The target was a Big-1 domain-containing protein from Chloroflexota.

Target sequence: MRRLDPCENRGMHNIFVTIVDGAGNPVDGVTIVQSPSGEPGNVLDKAVSGSKGPGKAEFIMWKFAEYAVYVTNDGATPGSSDIASPLHSNFTDEANCADGGGGNTLFHNSFAVTFRKNF

Starting binder sequence: GRIDITLRVDPDGRLTLRVNDDVSVVDLTGADAIRDLNVAFDRVMDAAQGLPHRVRKRILDAKDAINRYVGDGGESTLPPDAVRLRIRAPLP

Predicted structure:
């Protein structure tokens, strides 16, 4: 998982999820669960890959909260071997962005997470 | 407690964001629009810490849409909830 640079982020506060197969192609129709960090099975939100573009899904992050995301087969519990955690937006660092892009994180930050389908 | 959040984006590119008695105004056409949005929504998140995920999502989805609108120079179409949003909720 990768934290977006503040200038790249531009005030977003999301977990950007991409699902790929073994060849790196996007995979739609995969259900992802967002839970509080350390609480797999506690479903805060669900999204389906493809809803935000090929293989893509998104979740919001709120100030002070920490999250996990994972692929599920039953709509609640982790179905894959990997859980991406902790994910959060709790940053206050500053950057000088050439295009005025909001380098004051101020609890606005994002992560990019890729899940590879195991065959 | 209770919380009343209103958000409106005017045709001239002015965002007005009210949390109870506190008002923030952001010029979405300004060079510092994203920075000012971050400040305004940081205040919202502080005031609304007791709200459930569904409500938090409505708030932040609106900000995401406004961010994208600002980031593309106003070429995006803002969805209705990003143009005008009203949330009235009890706080625990």
């Amino acid at each position: 998982m990768r934290r977006l640079d503040p200038c790249e982020n531009r005030g977003m506060h999301n977990i950007f999820v991409t699902i790929v197969d073994g060849a790196g192609n996007p995979v739609d129709g995969v259900t992802i669960v967002q839970s509080p960090s350390g609480e797999p099975g506690n479903v805060l939100d669900k999204a389906v890959s493809g809803s935000k573009g090929p293989g893509k899904a998104e979740f919001i992050m709120w100030k002070f909260a920490e999250y996990a995301v994972y692929v599920t087969n039953d709509g609640a519990t982790p179905g894959s071997s990997d859980i991406a955690s902790p994910l959060h937006s709790n940053f206050t660092d500053e950057a000088n962005c050439a295009d005025g892009g909001g380098g004051n994180t101020l609890f606005h930050n994002s992560f990019a997470v890729t899940f590879r389908k195991n065959f | 407690g209770r919380i009343d959040i209103t958000l409106r984006v005017d045709p001239d590119g002015r965002l007005t964001l009210r949390v109870n008695d506190d008002v923030s105004v952001v010029d979405l056409t300004g060079a510092d629009a994203i920075r000012d949005l971050n400040v305004a929504f940081d205040r919202v998140m502080d005031a609304a810490q007791g709200l459930p995920h569904r409500v938090r999502k409505r708030i932040l989805d609106a900000k995401d849409a406004i961010n994208r609108y600002v980031g593309d120079g106003g070429e995006s179409t803002l969805p209705p909830d990003a143009v005008r949003l009203r949330i009235r909720a009890p706080l625990p």

Every structure and binding effect here was computed, not measured, and could be mistaken.

We began with four mutations in the binder: K57R, L60I, D64F and N67Q. Lys57 had a salt bridge to the target's Asp45, and Leu60 lay against the target's His13, Ile60 and Trp62. Asp64 hydrogen-bonded to the target's His13 and Asn14, while Asn67 only grazed the target. Following these mutations, the complex showed greatly impaired predicted binding. No reliable pose emerged, so no single cause could be identified.

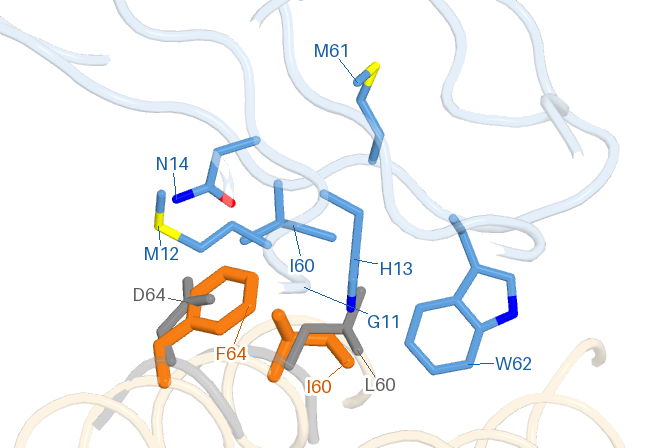
L60I and D64F near the target's His13, Asn14, Ile60 and Trp62, with old side chains gray, new ones orange and target residues blue. Throughout, dashed lines are the polar contacts of just the one model drawn; some don't hold up in repeat predictions, and the text doesn't count them.

The next round combined R35A, N38S, R56Y and K63E. Arg35 had paired with the target's Glu94, and Asn38 had hydrogen-bonded to its Asn104. Arg56 rested on the target's Trp62, and the binder's Lys63 bonded to the backbone of the target's Gly11. As a result of these mutations, much of the predicted affinity was lost. Ala35 made no steady contact, Ser38 touched only the target's His108, Tyr56 stayed on Trp62, and Glu63 bonded to the target's His13 and His108. Losing the salt bridge and several positive charges may have contributed.

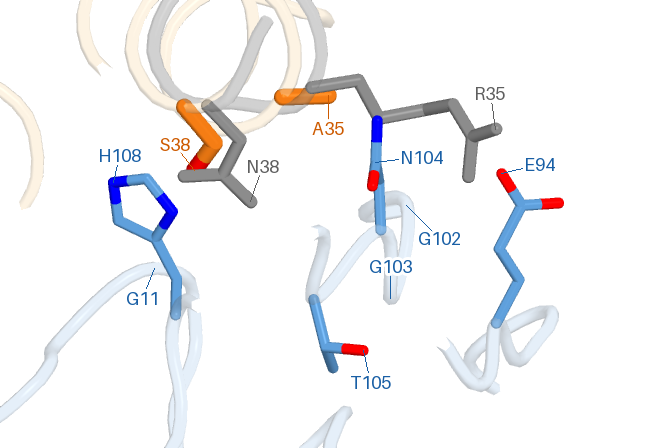
N38S and R35A with the target's Glu94, Asn104 and His108.

Then came M45F alone. Met45, in the binder's first helix, packed against the target's Trp62 and Lys63. According to the structural model, M45F decreased binding. Phe45 kept both partners and added the target's His13, but the binder's Arg35 let go of the target's Asn104. Perhaps the rigid ring fitted less comfortably than a flexible chain.

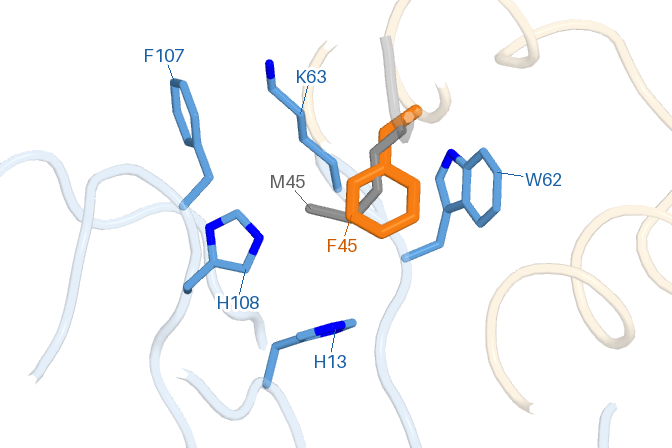
M45F beside the target's His13, Trp62 and Lys63.

N38V replaced an asparagine that hydrogen-bonded to the target's Asn104 and touched its His108. If this mutation was made, the binder was predicted to bind about equally well. Val38 packed against the target's Gly11, Leu106 and His108, so nonpolar contact may have made up for the missing hydrogen bonds. We kept Asn38.

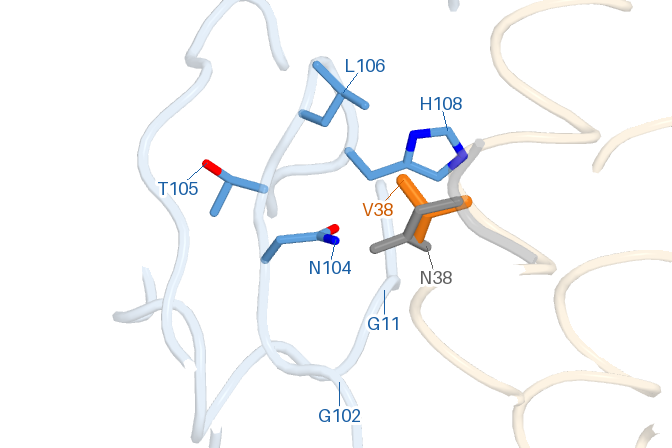
N38V among the target's Gly11, Asn104, Leu106 and His108.

Next we considered I34V, where the binder's isoleucine lay on the target's Arg10, Gly101 and Gly102. Relative to the running best, predicted affinity was neither appreciably raised nor lowered. Val34 still covered the glycines but no longer reached Arg10, suggesting that this contact mattered little. We kept Ile34.

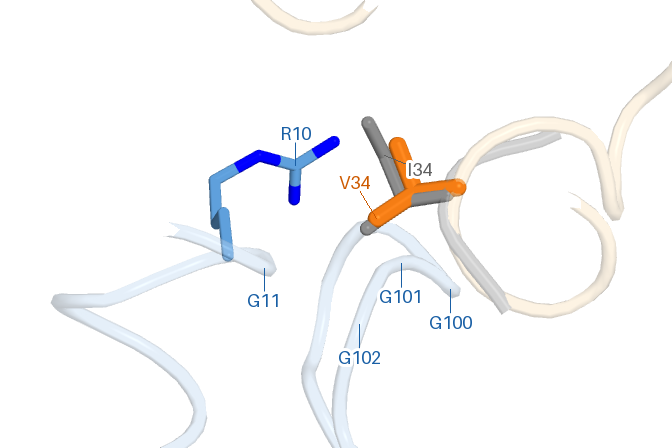
I34V with the target's Arg10, Gly101 and Gly102.

Ala31, in a binder loop, just brushed the target's Gly100. When we introduced A31L, what we saw in the model was essentially steady binding. Leu31 found no lasting partner, so its extra bulk probably went unused, and we did not keep it.

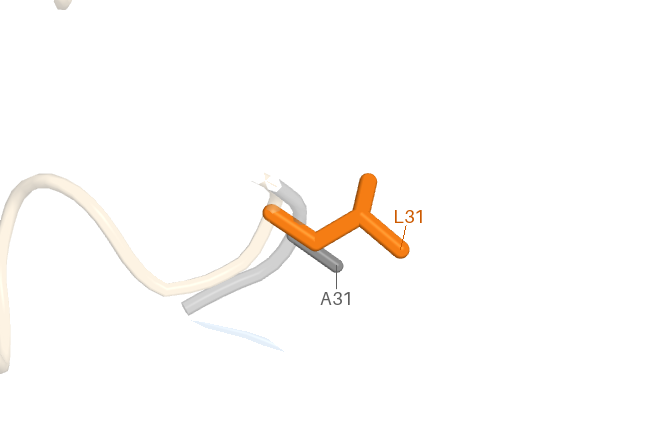
A31L, with no target residue near enough to be drawn.

The following round brought together R2E, M45F, H53F and K63H. Arg2 had no steady contact, while Met45 lay on the target's Trp62 and Lys63. His53 hydrogen-bonded to the target's Asp45, and the binder's Lys63 to the target's Gly11. Following these mutations, the complex showed severely impaired predicted binding. The model could not place the binder with confidence. M45F had been unfavorable alone, but the others' share was unknown.

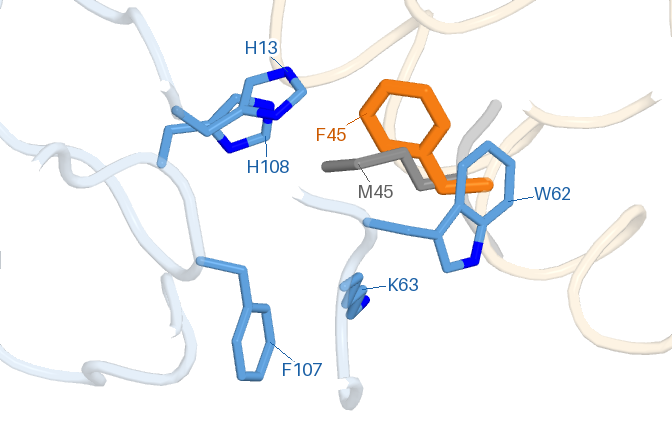
M45F near the target's His13, Trp62 and Lys63.

We then tried D42N, D46V, D64E and R68F. Asp42 and Asp46 both formed salt bridges with the target's Lys63, Asp64 bonded to its His13 and Asn14, and Arg68 paired with its Glu58. As a result of these mutations, predicted affinity fell steeply. There was no trustworthy pose to inspect, though removing ion pairs from both binder helices was a plausible cause.

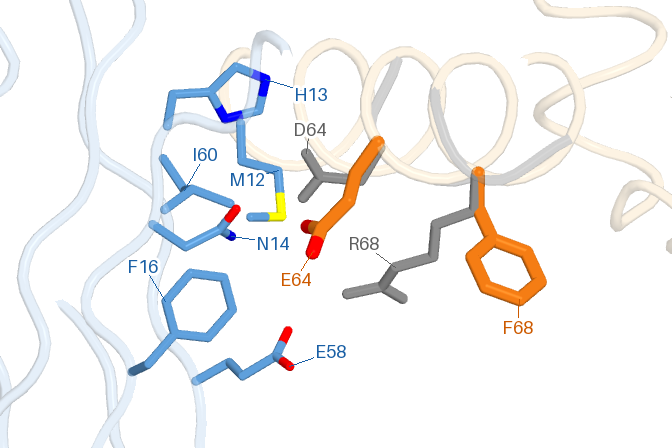
D64E and R68F laid onto the earlier design's pose, near the target's His13, Asn14 and Glu58.

A31Y returned to the alanine that skimmed the target's Gly100. According to the structural model, it left binding roughly unaffected. Tyr31 did pack on Gly100, but as with leucine, extra size at this edge seemed to earn little. Ala31 stayed.

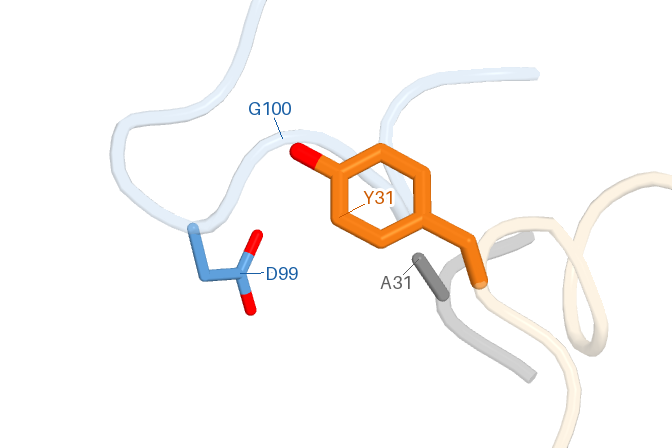
A31Y beside the target's Asp99 and Gly100.

Next were I34W, D42Q, M45I and D61E. The binder's Ile34 covered the target's Arg10, Gly101 and Gly102, Asp42 paired with the target's Lys63, Met45 lay on its Trp62 and Lys63, and Asp61 hardly reached its Ile60. With these mutations made, the binder was expected to bind far worse. No dependable pose was found, and the four effects could not be separated.

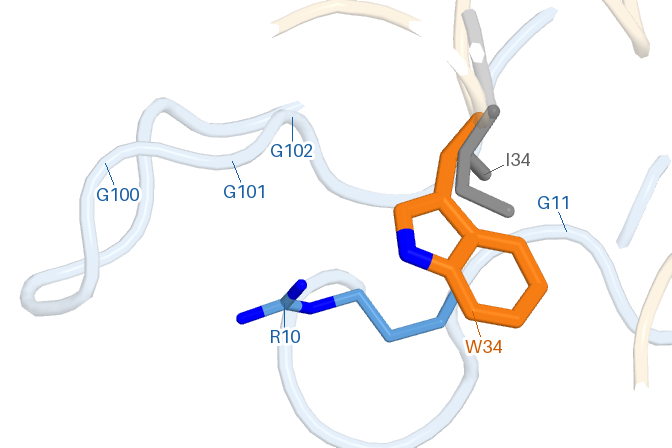
I34W with the target's Arg10, Gly101 and Gly102.

We then considered M45I by itself, again replacing the methionine on the target's Trp62 and Lys63. Relative to the running best, predicted affinity was sharply lowered. Ile45 touched the same residues, but the binder's His53 lost packing with the target's Leu44 and Asp45. Isoleucine branches close to the backbone and suits helices less well, so, like phenylalanine, it may have lacked methionine's ability to mold to this site.

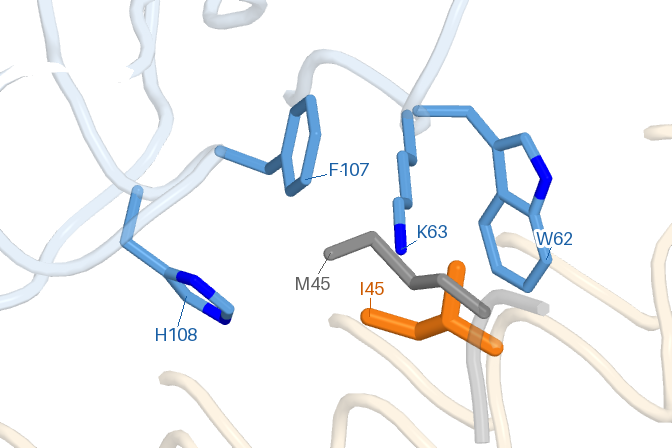
M45I against the target's Trp62 and Lys63.

The binder's Lys63, in its second helix, bonded to the backbone of the target's Gly11 and packed on its His108. When we introduced K63Y, what we saw was looser predicted binding. Tyr63 kept those contacts, added a hydrogen bond to His108 and touched the target's His13. Elsewhere, the binder's Arg35 lost its salt bridge to the target's Glu94, so the ring may have gained locally while disturbing the wider fit.

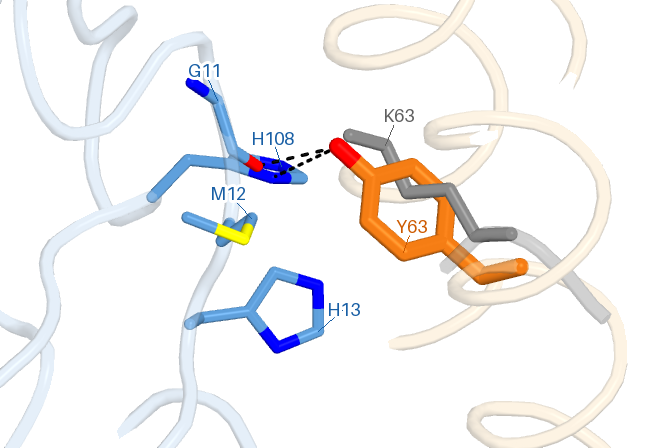
K63Y among the target's Gly11, His13 and His108.

Another round combined I34L, R35G, D46R and D64V. The binder's Ile34 lay on the target's glycine-rich loop, Arg35 and Asp46 paired with the target's Glu94 and Lys63 respectively, and Asp64 bonded to its His13 and Asn14. Following these mutations, the complex showed badly impaired predicted binding. No convincing pose emerged. Glycine could have loosened the helix, and Arg46 could have repelled the target's Lys63, but neither was tested alone.

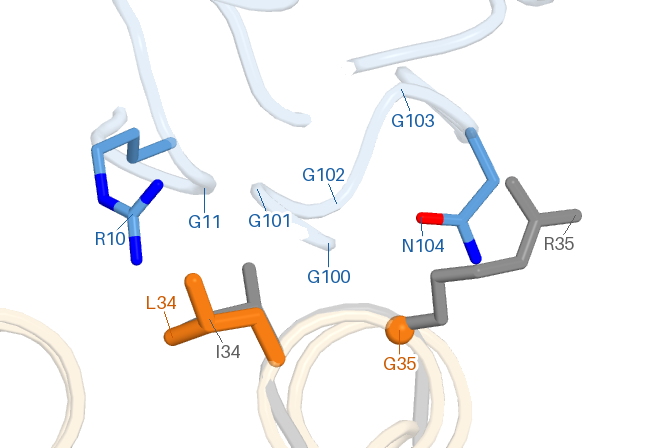
I34L and R35G laid onto the earlier design's pose, near the target's Arg10, Gly101, Gly102 and Asn104.

R56M changed the arginine resting on the target's Trp62. As a result of this mutation, a great deal of predicted affinity was lost. Met56 still packed on Trp62, while the binder's His53 lost its hydrogen bond to the target's Asp45. A positive charge can attract an aromatic ring, and that may have been what methionine lacked.

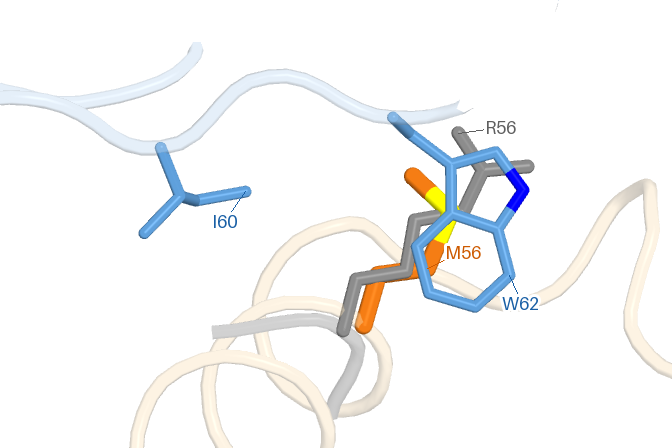
R56M with the target's Ile60 and Trp62.

We next made D42H, V44L, R56K and D64V. Asp42 had paired with the target's Lys63 and touched its Leu106. Val44 grazed the target's Trp62, Arg56 packed on it, and Asp64 bonded to the target's His13 and Asn14. According to the structural model, these mutations increased binding, and the variant became the running best. His42 hydrogen-bonded to the target's Lys63 and packed on its Phe107, while Val64 settled on its Met12. The binder's Leu44 still only grazed Trp62, and Lys56 kept a positive charge against that ring. Added nonpolar packing may have helped, although no mutation could be credited individually.

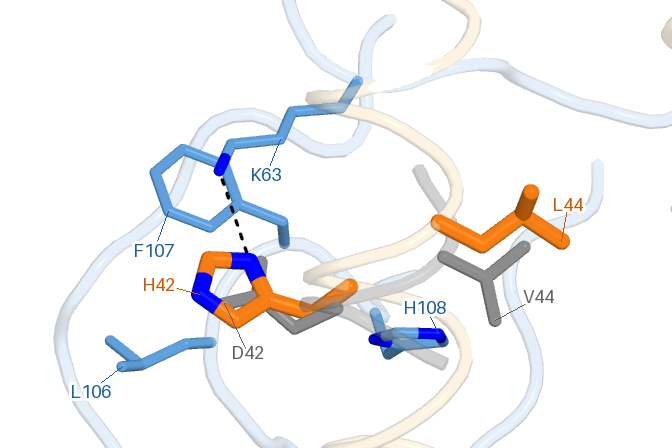
D42H and V44L near the target's Lys63, Leu106 and Phe107.

On that new background, L60E replaced the leucine lying against the target's His13, Ile60 and Trp62. With this mutation made, the binder was predicted to bind much worse. Glu60 hydrogen-bonded to His13 and still touched Ile60, but left Trp62. One hydrogen bond probably could not repay the cost of burying a charge in a largely nonpolar patch.

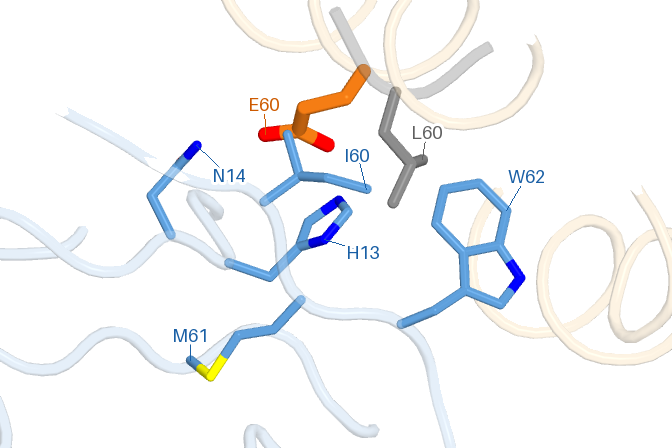
L60E among the target's His13, Ile60 and Trp62.

We considered M45I again, now that Met45 made a backbone hydrogen bond to the target's Trp62 besides packing on it and the target's Lys63. Relative to the running best, predicted affinity was greatly lowered. Ile45 kept the packing but lost that bond, again suggesting that a branched side chain sat poorly here.

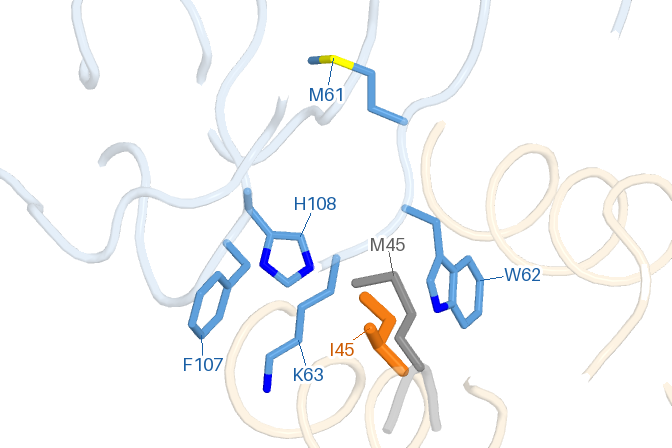
M45I beside the target's Trp62 and Lys63.

L60A shortened the leucine that touched the target's His13, Ile60 and Trp62. When we introduced it, what we saw was tighter predicted binding, and we kept it. Ala60 touched only the target's Ile60, but the binder's Phe41 now packed on the target's Trp62 and His108, and Met45 reached its His13. The small side chain probably let those neighbors settle in without burying a charge as glutamate had.

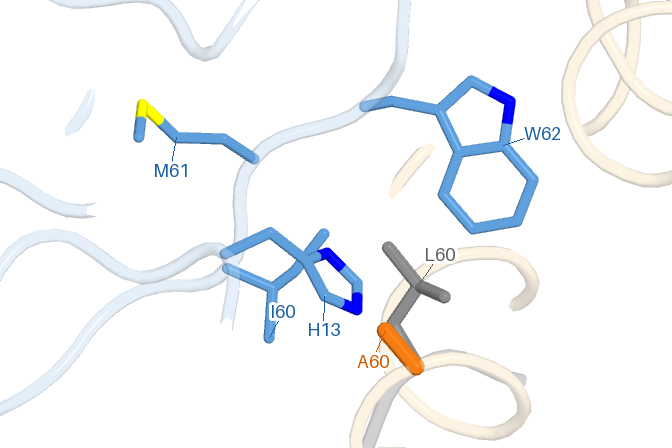
L60A with the target's His13, Ile60 and Trp62.

The overall best design thus carried D42H, V44L, R56K, L60A and D64V. It was predicted to bind better than the start, with a confidently modelled interface.

Final sequence: GRIDITLRVDPDGRLTLRVNDDVSVVDLTGADAIRDLNVAFHRLMDAAQGLPHRVKKRIADAKVAINRYVGDGGESTLPPDAVRLRIRAPLP

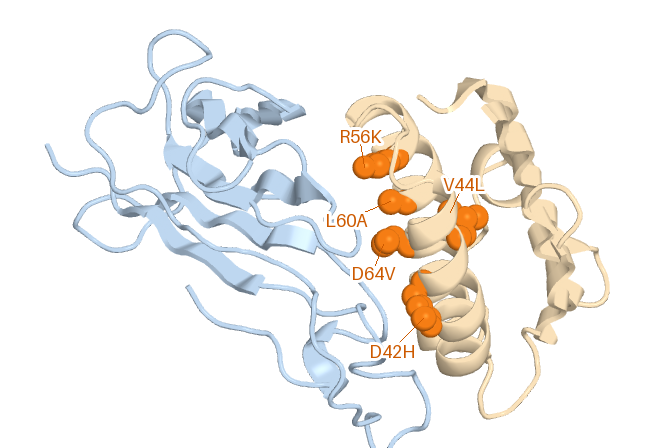
The whole final complex, with the target pale blue, the binder pale orange and side chains that differ from the start as orange spheres.

So what did this target want? The predictions favored two helices enclosing its Trp62 with the binder's Phe41, Leu44, Met45, Lys56 and Ile59. They favored flexible methionine at binder position 45, apparently a positive charge at 56, and a small, uncharged residue at 60. His42 and Val64 added packing, though their benefit appeared only within a group.

Around that core, the favored design kept salt bridges from the binder's Arg35, Asp46, Lys57 and Arg68 to the target's Glu94, Lys63, Asp45 and Glu58, respectively, though none was tested alone. The binder's Lys63 held the target's Gly11 and His108, while binder positions 31, 34 and 38 tolerated the single changes tried. The predictions argued against isoleucine or phenylalanine at binder position 45, methionine at 56, glutamate at 60 and tyrosine at 63, even when the new side chain touched more of the target.